# Reshaping an antibody against a Rhizobium album lysozyme inhibitor domain protein

Target sequence: MAGLLVLSASGIPPAKATVLPSYAGSWDCGVGVFTFTRNTYDAGEGPLTAQRVDVEDGSYHFIFDDGYSFWVSVNGREMQWLSDASGDSFTCSRVTN

Starting antibody Fv: VH: QVQLKESGPGILQPSQTLSLTCSFSGFSLSTYYTEFSWIRQPSGKGLEWLAHIWSLNIKFYNPSLKSRLKISKDTSNNQVFLKITSVDTADTATYYCVQHKKDYWGQGTSVTVSS VL: DIVLTQSPGSLAVSLGQRATISCRASESLQMIFFNGLHWYQQKPGQPPKLLIYRASDRASGIPDRFSGSGSRTDFTLTINPVEADDVATYYCQQTVNNTRTFGAGTKLEIK

Modelled complex:
Amino acid sequence: MAGLLVLSASGIPPAKATVLPSYAGSWDCGVGVFTFTRNTYDAGEGPLTAQRVDVEDGSYHFIFDDGYSFWVSVNGREMQWLSDASGDSFTCSRVTN
Amino acid sequence: QVQLKESGPGILQPSQTLSLTCSFSGFSLSTYYTEFSWIRQPSGKGLEWLAHIWSLNIKFYNPSLKSRLKISKDTSNNQVFLKITSVDTADTATYYCVQHKKDYWGQGTSVTVSS
Amino acid sequence: DIVLTQSPGSLAVSLGQRATISCRASESLQMIFFNGLHWYQQKPGQPPKLLIYRASDRASGIPDRFSGSGSRTDFTLTINPVEADDVATYYCQQTVNNTRTFGAGTKLEIK
């Protein structure tokens, strides 16, 4: 089981519990409110769980079991959402509770 | 396993309304986000995007044709539709429906508007 | 409306050589972090197929001899090396502001 643990300050990195990705939360994309957790995406019809979320150059690539995928990029209080399927894109603003 | 098939009238007269149907299988409109476009191509010429419908019933239209276009869907029958009003000979083309999730295209349906 | 101008209209390239296709936009296609410019291949008698999205990202299953580059208004599709299977018409497409425009196409032939 080589590489099971990576020691730093506490021995086990609790990143999932204490550090959320920049895209986490709710975003007003004009066409609707998109809500993200670390690995789920909800555009108003219930959460969908991504098979994988890849990171490339500060952008996040959500990939689903059925081959659906999209990119998100966050800059401050704005997010760009881009569909791999259609090329549709939205510029979204973070929703403050 | 996704398959798309366009169907239409084949031949129309000027001023009539063109009605196109895209029937598909291998997934369901009711369970996942999907995105569809209608794109046309006159014989020997380039591609022209007409309209797009997102699974949340969000619709986008080619601005130059918007007053003549209506895109819609029937979730229970797995169909997407396009209507083009007031056709003329410039609307003669092969019409494709495209499911963008994995870049699936139908084979196209030929439409001729006779003069 | 955004106009895409492809050049050349057609080209003939020997097997194993490089083909370069240009697409120039009348307005910037730069979104916040992405360029909304995509490339399609259409072989005779077939519907189009996506090759490149976001200017430079290859679609699934596309070999790395296809590459895209450029930003804002000037974009390039490069095919290197050209193979016989690449005989097709190539289209650029923009998707900025939820509209879509195709270029007029570039026909590639083998010579």

The target was a C-type lysozyme inhibitor domain-containing protein from Rhizobium album. The site lay mostly on its strands, where the hydrophobic target residues W71, W81, L82 and F90 mixed with polar Q80, D88 and S89. Target loops added acidic E45, D66 and D84.

All structures and outcomes here came from computed predictions, not from measurements. Residues are numbered sequentially along each chain, and each design was compared with the template, meaning the best design up to that point.

## The light-chain loops and CDR-H3

The first design tried light-chain M31F, and predicted binding rose. In CDR-L1, the methionine had rested against target Q80 and S89. Phenylalanine kept both contacts and also reached target W81 and F90, suggesting that a broad, flat ring suited this strand surface. Light-chain N97 gained hydrogen bonds to target S89 and T91, although some packing elsewhere was lost. This design became the template.

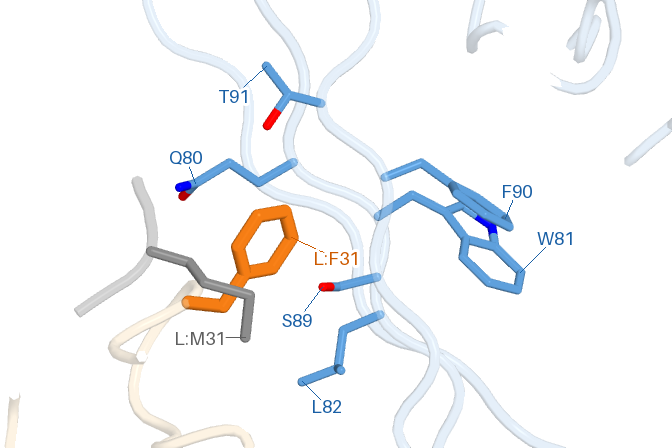
Light-chain M31F, with the old side chain in gray, the new one in orange, and target residues including Q80, W81, S89 and F90 in blue. Throughout, dashed lines are the polar contacts of just the one model drawn; a bond that most other predictions lack is treated as absent in the text.

The binder bearing light-chain N97R was predicted to hold the target less well than the template. This CDR-L3 asparagine had hydrogen-bonded to target T91 and, through its backbone, to target S89. Arginine only grazed S89, and neighboring light-chain N98 lost its own backbone bond to that residue. The long side chain probably disturbed the close pairing of loop and strand.

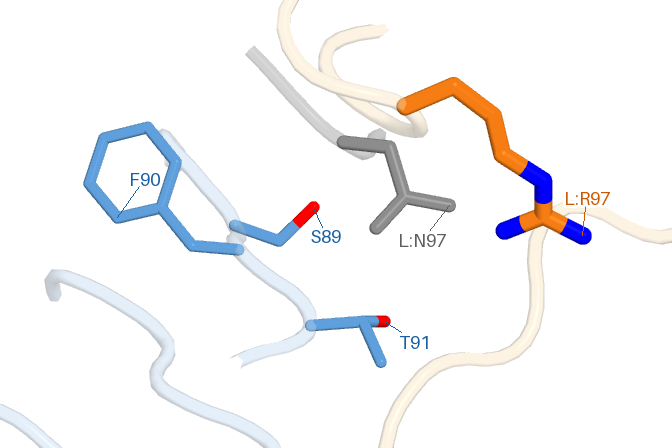
Light-chain N97R beside target S89, F90 and T91.

Light-chain F34Y seemed to hurt modelled binding. The phenylalanine, in CDR-L1, had lain against hydrophobic target W71 and L82. The tyrosine could not be placed reliably, so its contacts offered no explanation.

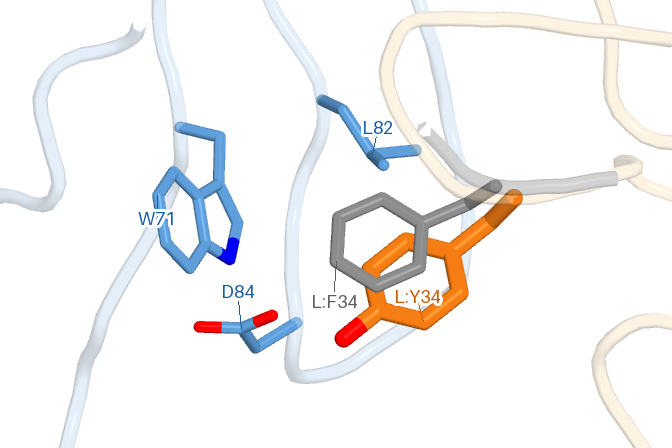
Light-chain F34Y with target W71, L82 and D84.

Once heavy-chain K101Y/light-chain T95W was introduced, binding was expected to decrease. In CDR-H3, tyrosine gave up the lysine's salt bridge to target D66 while making more backbone hydrogen bonds and packing around target G67 and Y68. In CDR-L3, tryptophan leaned on target S86 and G87 but lost the threonine's hydrogen bonds to target G87 and S89. Light-chain N97 lost bonds to the same strand. Bulk in CDR-L3 may have been the problem, though neither mutation was tested alone.

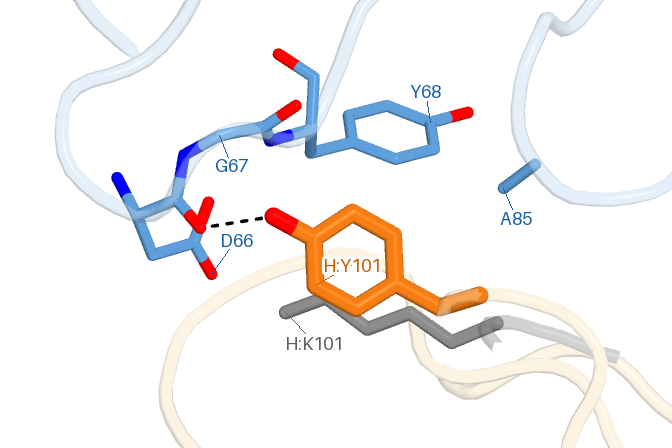
Heavy-chain K101Y with target D66, G67, Y68 and A85.

Predicted binding under heavy-chain H100Y/light-chain F31I was preserved. Tyrosine met target S86 just as histidine had. Isoleucine kept target Q80 and S89 and exchanged W81 and F90 for L82. A branched hydrophobic side chain may therefore have been an adequate substitute, unless the heavy-chain mutation masked a loss. The template stayed unchanged.

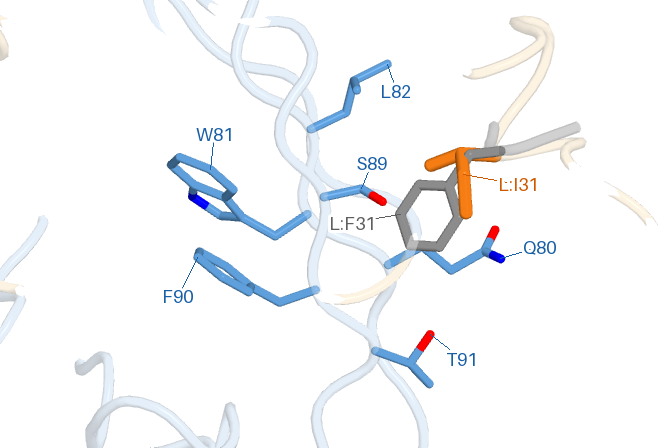
Light-chain F31I among target Q80, W81, L82, S89 and F90.

## The heavy-chain side of the interface

The next design tried heavy-chain E35S/S55L/K101N, and predicted binding rose sharply. In CDR-H1, glutamate had hydrogen-bonded to target Y68, S83 and S86, but it had also held a negative charge close to target D88. Small, neutral serine only brushed S86 and D88, while heavy-chain H52 gained packing against D88.

Heavy-chain position 55 had no stable target contact before or after, and heavy-chain N101 traded the lysine's bonds to target D66 for contact with target A85. Relief of charge repulsion was a plausible reason for the gain, but no design separated the three mutations. All three entered the template.

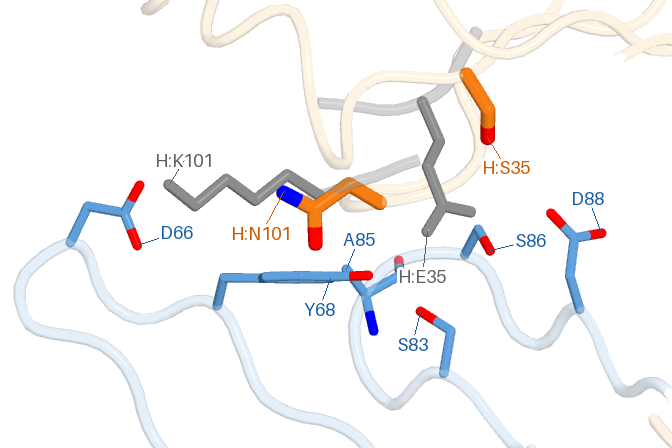
Heavy-chain E35S/K101N with target D66, Y68, S83, A85, S86 and D88.

The binder bearing heavy-chain L56F was predicted to stick about as well as the template. Leucine in CDR-H2 had touched target A43 and E45, whereas phenylalanine touched only E45. The larger ring apparently found nothing more to grip on this loop, and leucine was kept.

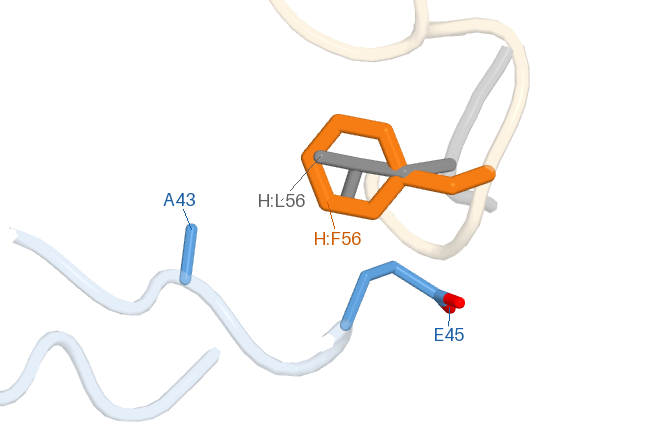
Heavy-chain L56F beside target A43 and E45.

Heavy-chain Y32G seemed not to matter for computed binding. Removing this CDR-H1 ring erased its contacts with target Y41, A43, E45 and L48. However, heavy-chain Y33 picked up target Y41, and the backbone of heavy-chain S30 bonded to target D66, so neighbors may have compensated. The mutation was not carried forward.

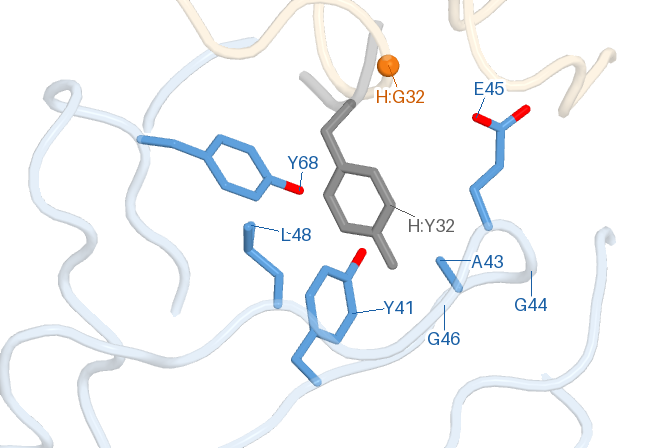
Heavy-chain Y32G with target Y41, A43, E45 and L48.

With heavy-chain Y32I and light-chain T95I/V96T in place, binding was expected to fall below that of the template. Heavy-chain I32 made none of the tyrosine's contacts. Light-chain I95 touched target G87 but lost the hydrogen bonds to G87 and S89, and light-chain T96 lost the valine's faint contact with target S89. Since glycine had been tolerated at heavy-chain position 32, the CDR-L3 mutations were the likelier cause, though this was not isolated.

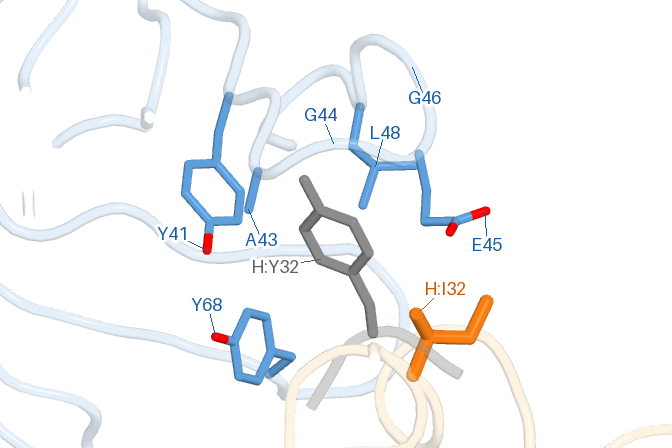
Heavy-chain Y32I with target Y41, A43, E45 and L48.

## CDR-L1 and the strand surface

Predicted binding under light-chain I32L/G36L was improved. Light-chain L32 kept target W71, S73 and Q80 and added L82, while losing contact with V72 and a backbone hydrogen bond to Q80. Light-chain L36 also reached target L82, from a position where glycine had made no lasting contact. Fuller coverage of that hydrophobic side chain may have driven the gain. Both mutations joined the template.

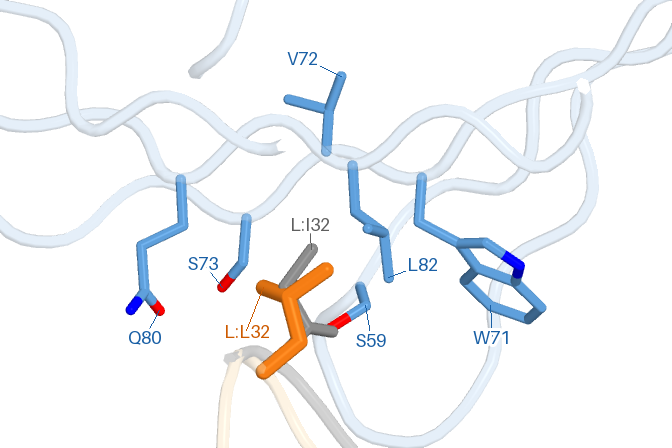
Light-chain I32L among target W71, V72, S73, Q80 and L82.

Light-chain F31Y was tried next, and modelled binding dropped. Phenylalanine had packed against target Q80, W81, L82, S89 and F90. Tyrosine replaced the packing on W81 and F90 with hydrogen bonds to their backbones and added one to target T91. Light-chain F33 also lost contact with target S59. A hydroxyl must shed water to enter an interface, and the new bonds perhaps did not repay that cost and the lost packing.

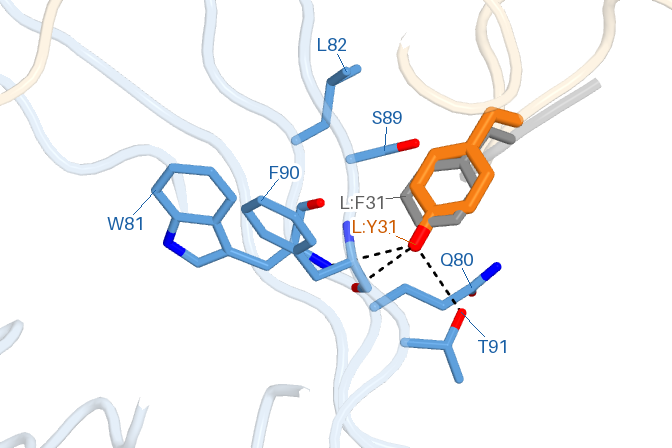
Light-chain F31Y with target Q80, W81, L82, S89, F90 and T91.

The binder bearing light-chain F31L was predicted to bind more weakly than the template. Of the ring's contacts, leucine retained only target L82, and adjacent light-chain L32 lost target W71 and S73. Hydrophobicity alone thus seemed insufficient. Isoleucine, tolerated earlier in a paired design, had at least kept target Q80 and S89.

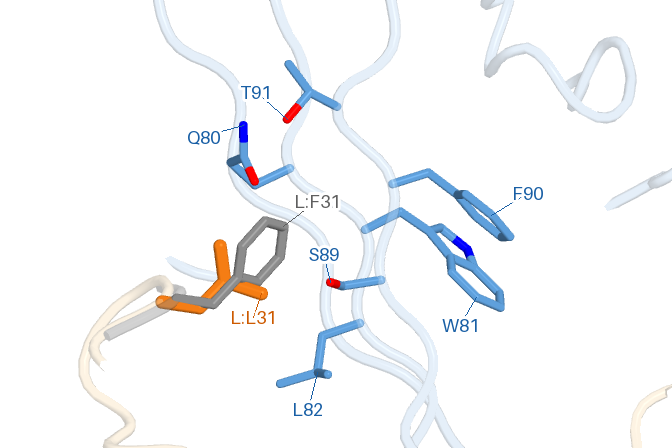
Light-chain F31L with target Q80, W81, L82, S89 and F90.

## The first CDR of each chain

Heavy-chain S30F appeared to make little difference to predicted binding. Serine in CDR-H1 had only skimmed target D66, while phenylalanine settled against target A85, and light-chain N98 gained a hydrogen bond to target D88. An alanine offers a ring little surface, which may explain the level result. Serine stayed in the template.

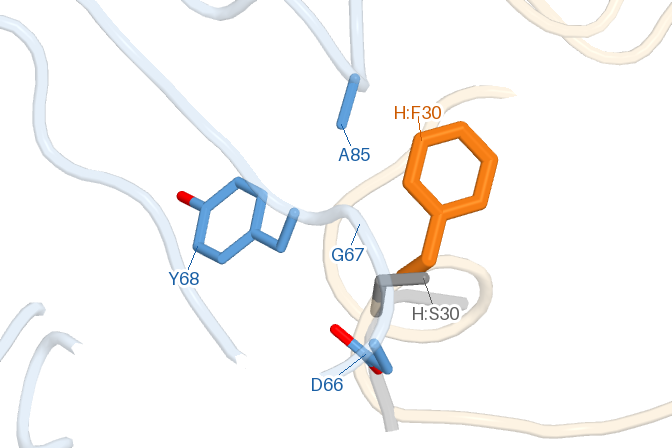
Heavy-chain S30F with target D66, G67, Y68 and A85.

With heavy-chain S28K, binding was expected to stay level with the template. Neither residue engaged the target steadily, although heavy-chain S30 gained a hydrogen bond to target D66. The added positive charge formed no salt bridge and was not retained.

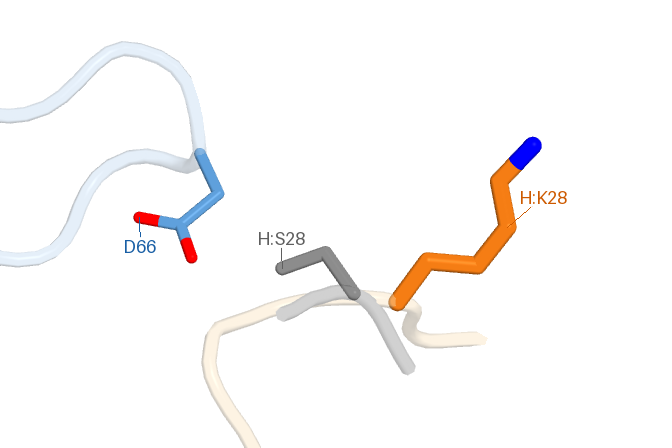
Heavy-chain S28K and target D66.

Computed binding under light-chain L32I was improved. Restoring isoleucine gave up this position's contact with target L82 but recovered target V72 and the backbone hydrogen bond to target Q80. Light-chain R54 also bonded to the backbone of target S83, while heavy-chain N101 lost target A85. The reversion was kept. Because this design differed from the template preceding light-chain I32L/G36L only by G36L, it showed that G36L had supplied that pair's predicted gain.

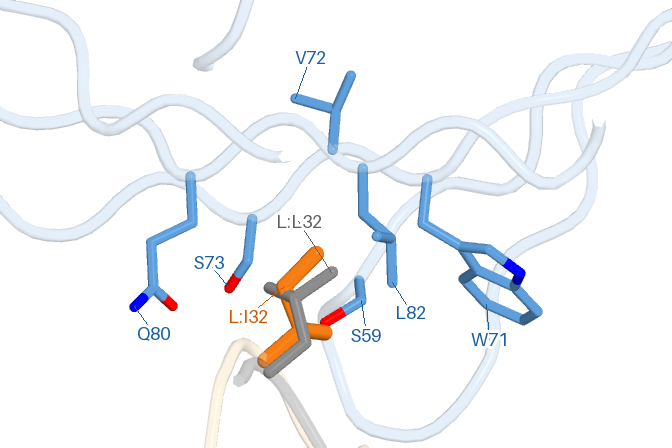
Light-chain L32I among target W71, V72, S73, Q80 and L82.

## The whole interface

The best design carried heavy-chain E35S/S55L/K101N and light-chain M31F/G36L. It was predicted to bind far better than the starting antibody, and its interface was modelled with confidence.

Final sequence: VH: QVQLKESGPGILQPSQTLSLTCSFSGFSLSTYYTSFSWIRQPSGKGLEWLAHIWLLNIKFYNPSLKSRLKISKDTSNNQVFLKITSVDTADTATYYCVQHNKDYWGQGTSVTVSS VL: DIVLTQSPGSLAVSLGQRATISCRASESLQFIFFNLLHWYQQKPGQPPKLLIYRASDRASGIPDRFSGSGSRTDFTLTINPVEADDVATYYCQQTVNNTRTFGAGTKLEIK

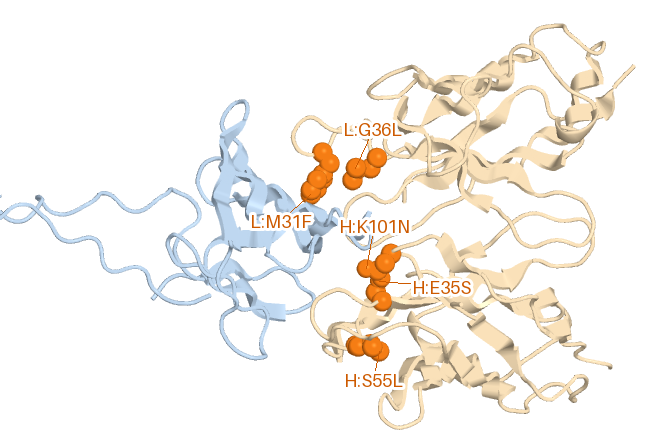
The final complex, with the target in pale blue, the binder in pale orange, and side chains that differ from the start as orange spheres.

The predictions favored a hydrophobic CDR-L1 spread across the target's strands: light-chain F31 over target Q80, W81, S89 and F90, light-chain I32 and F34 against target W71, and light-chain L36 on target L82. In CDR-L3, they favored compact polar residues, with light-chain T95, N97 and N98 hydrogen-bonding along the strand bearing target S89 and T91.

Around target D88, the preferred design had a small, neutral residue at heavy-chain position 35, leaving heavy-chain H52 and W54 and light-chain R100 to bond with the acid. Heavy-chain W54, I58 and F60 covered the hydrophobic patch around target F34 and F90, though they were never varied. Single mutations at heavy-chain positions 28, 30, 32 and 56 changed little.

The predictions argued against tyrosine at light-chain positions 31 and 34, leucine at light-chain position 31 and arginine at light-chain position 97. More tentatively, since the evidence came from combined mutations, they disfavored bulky hydrophobic residues at light-chain position 95 and a negative charge facing target D88.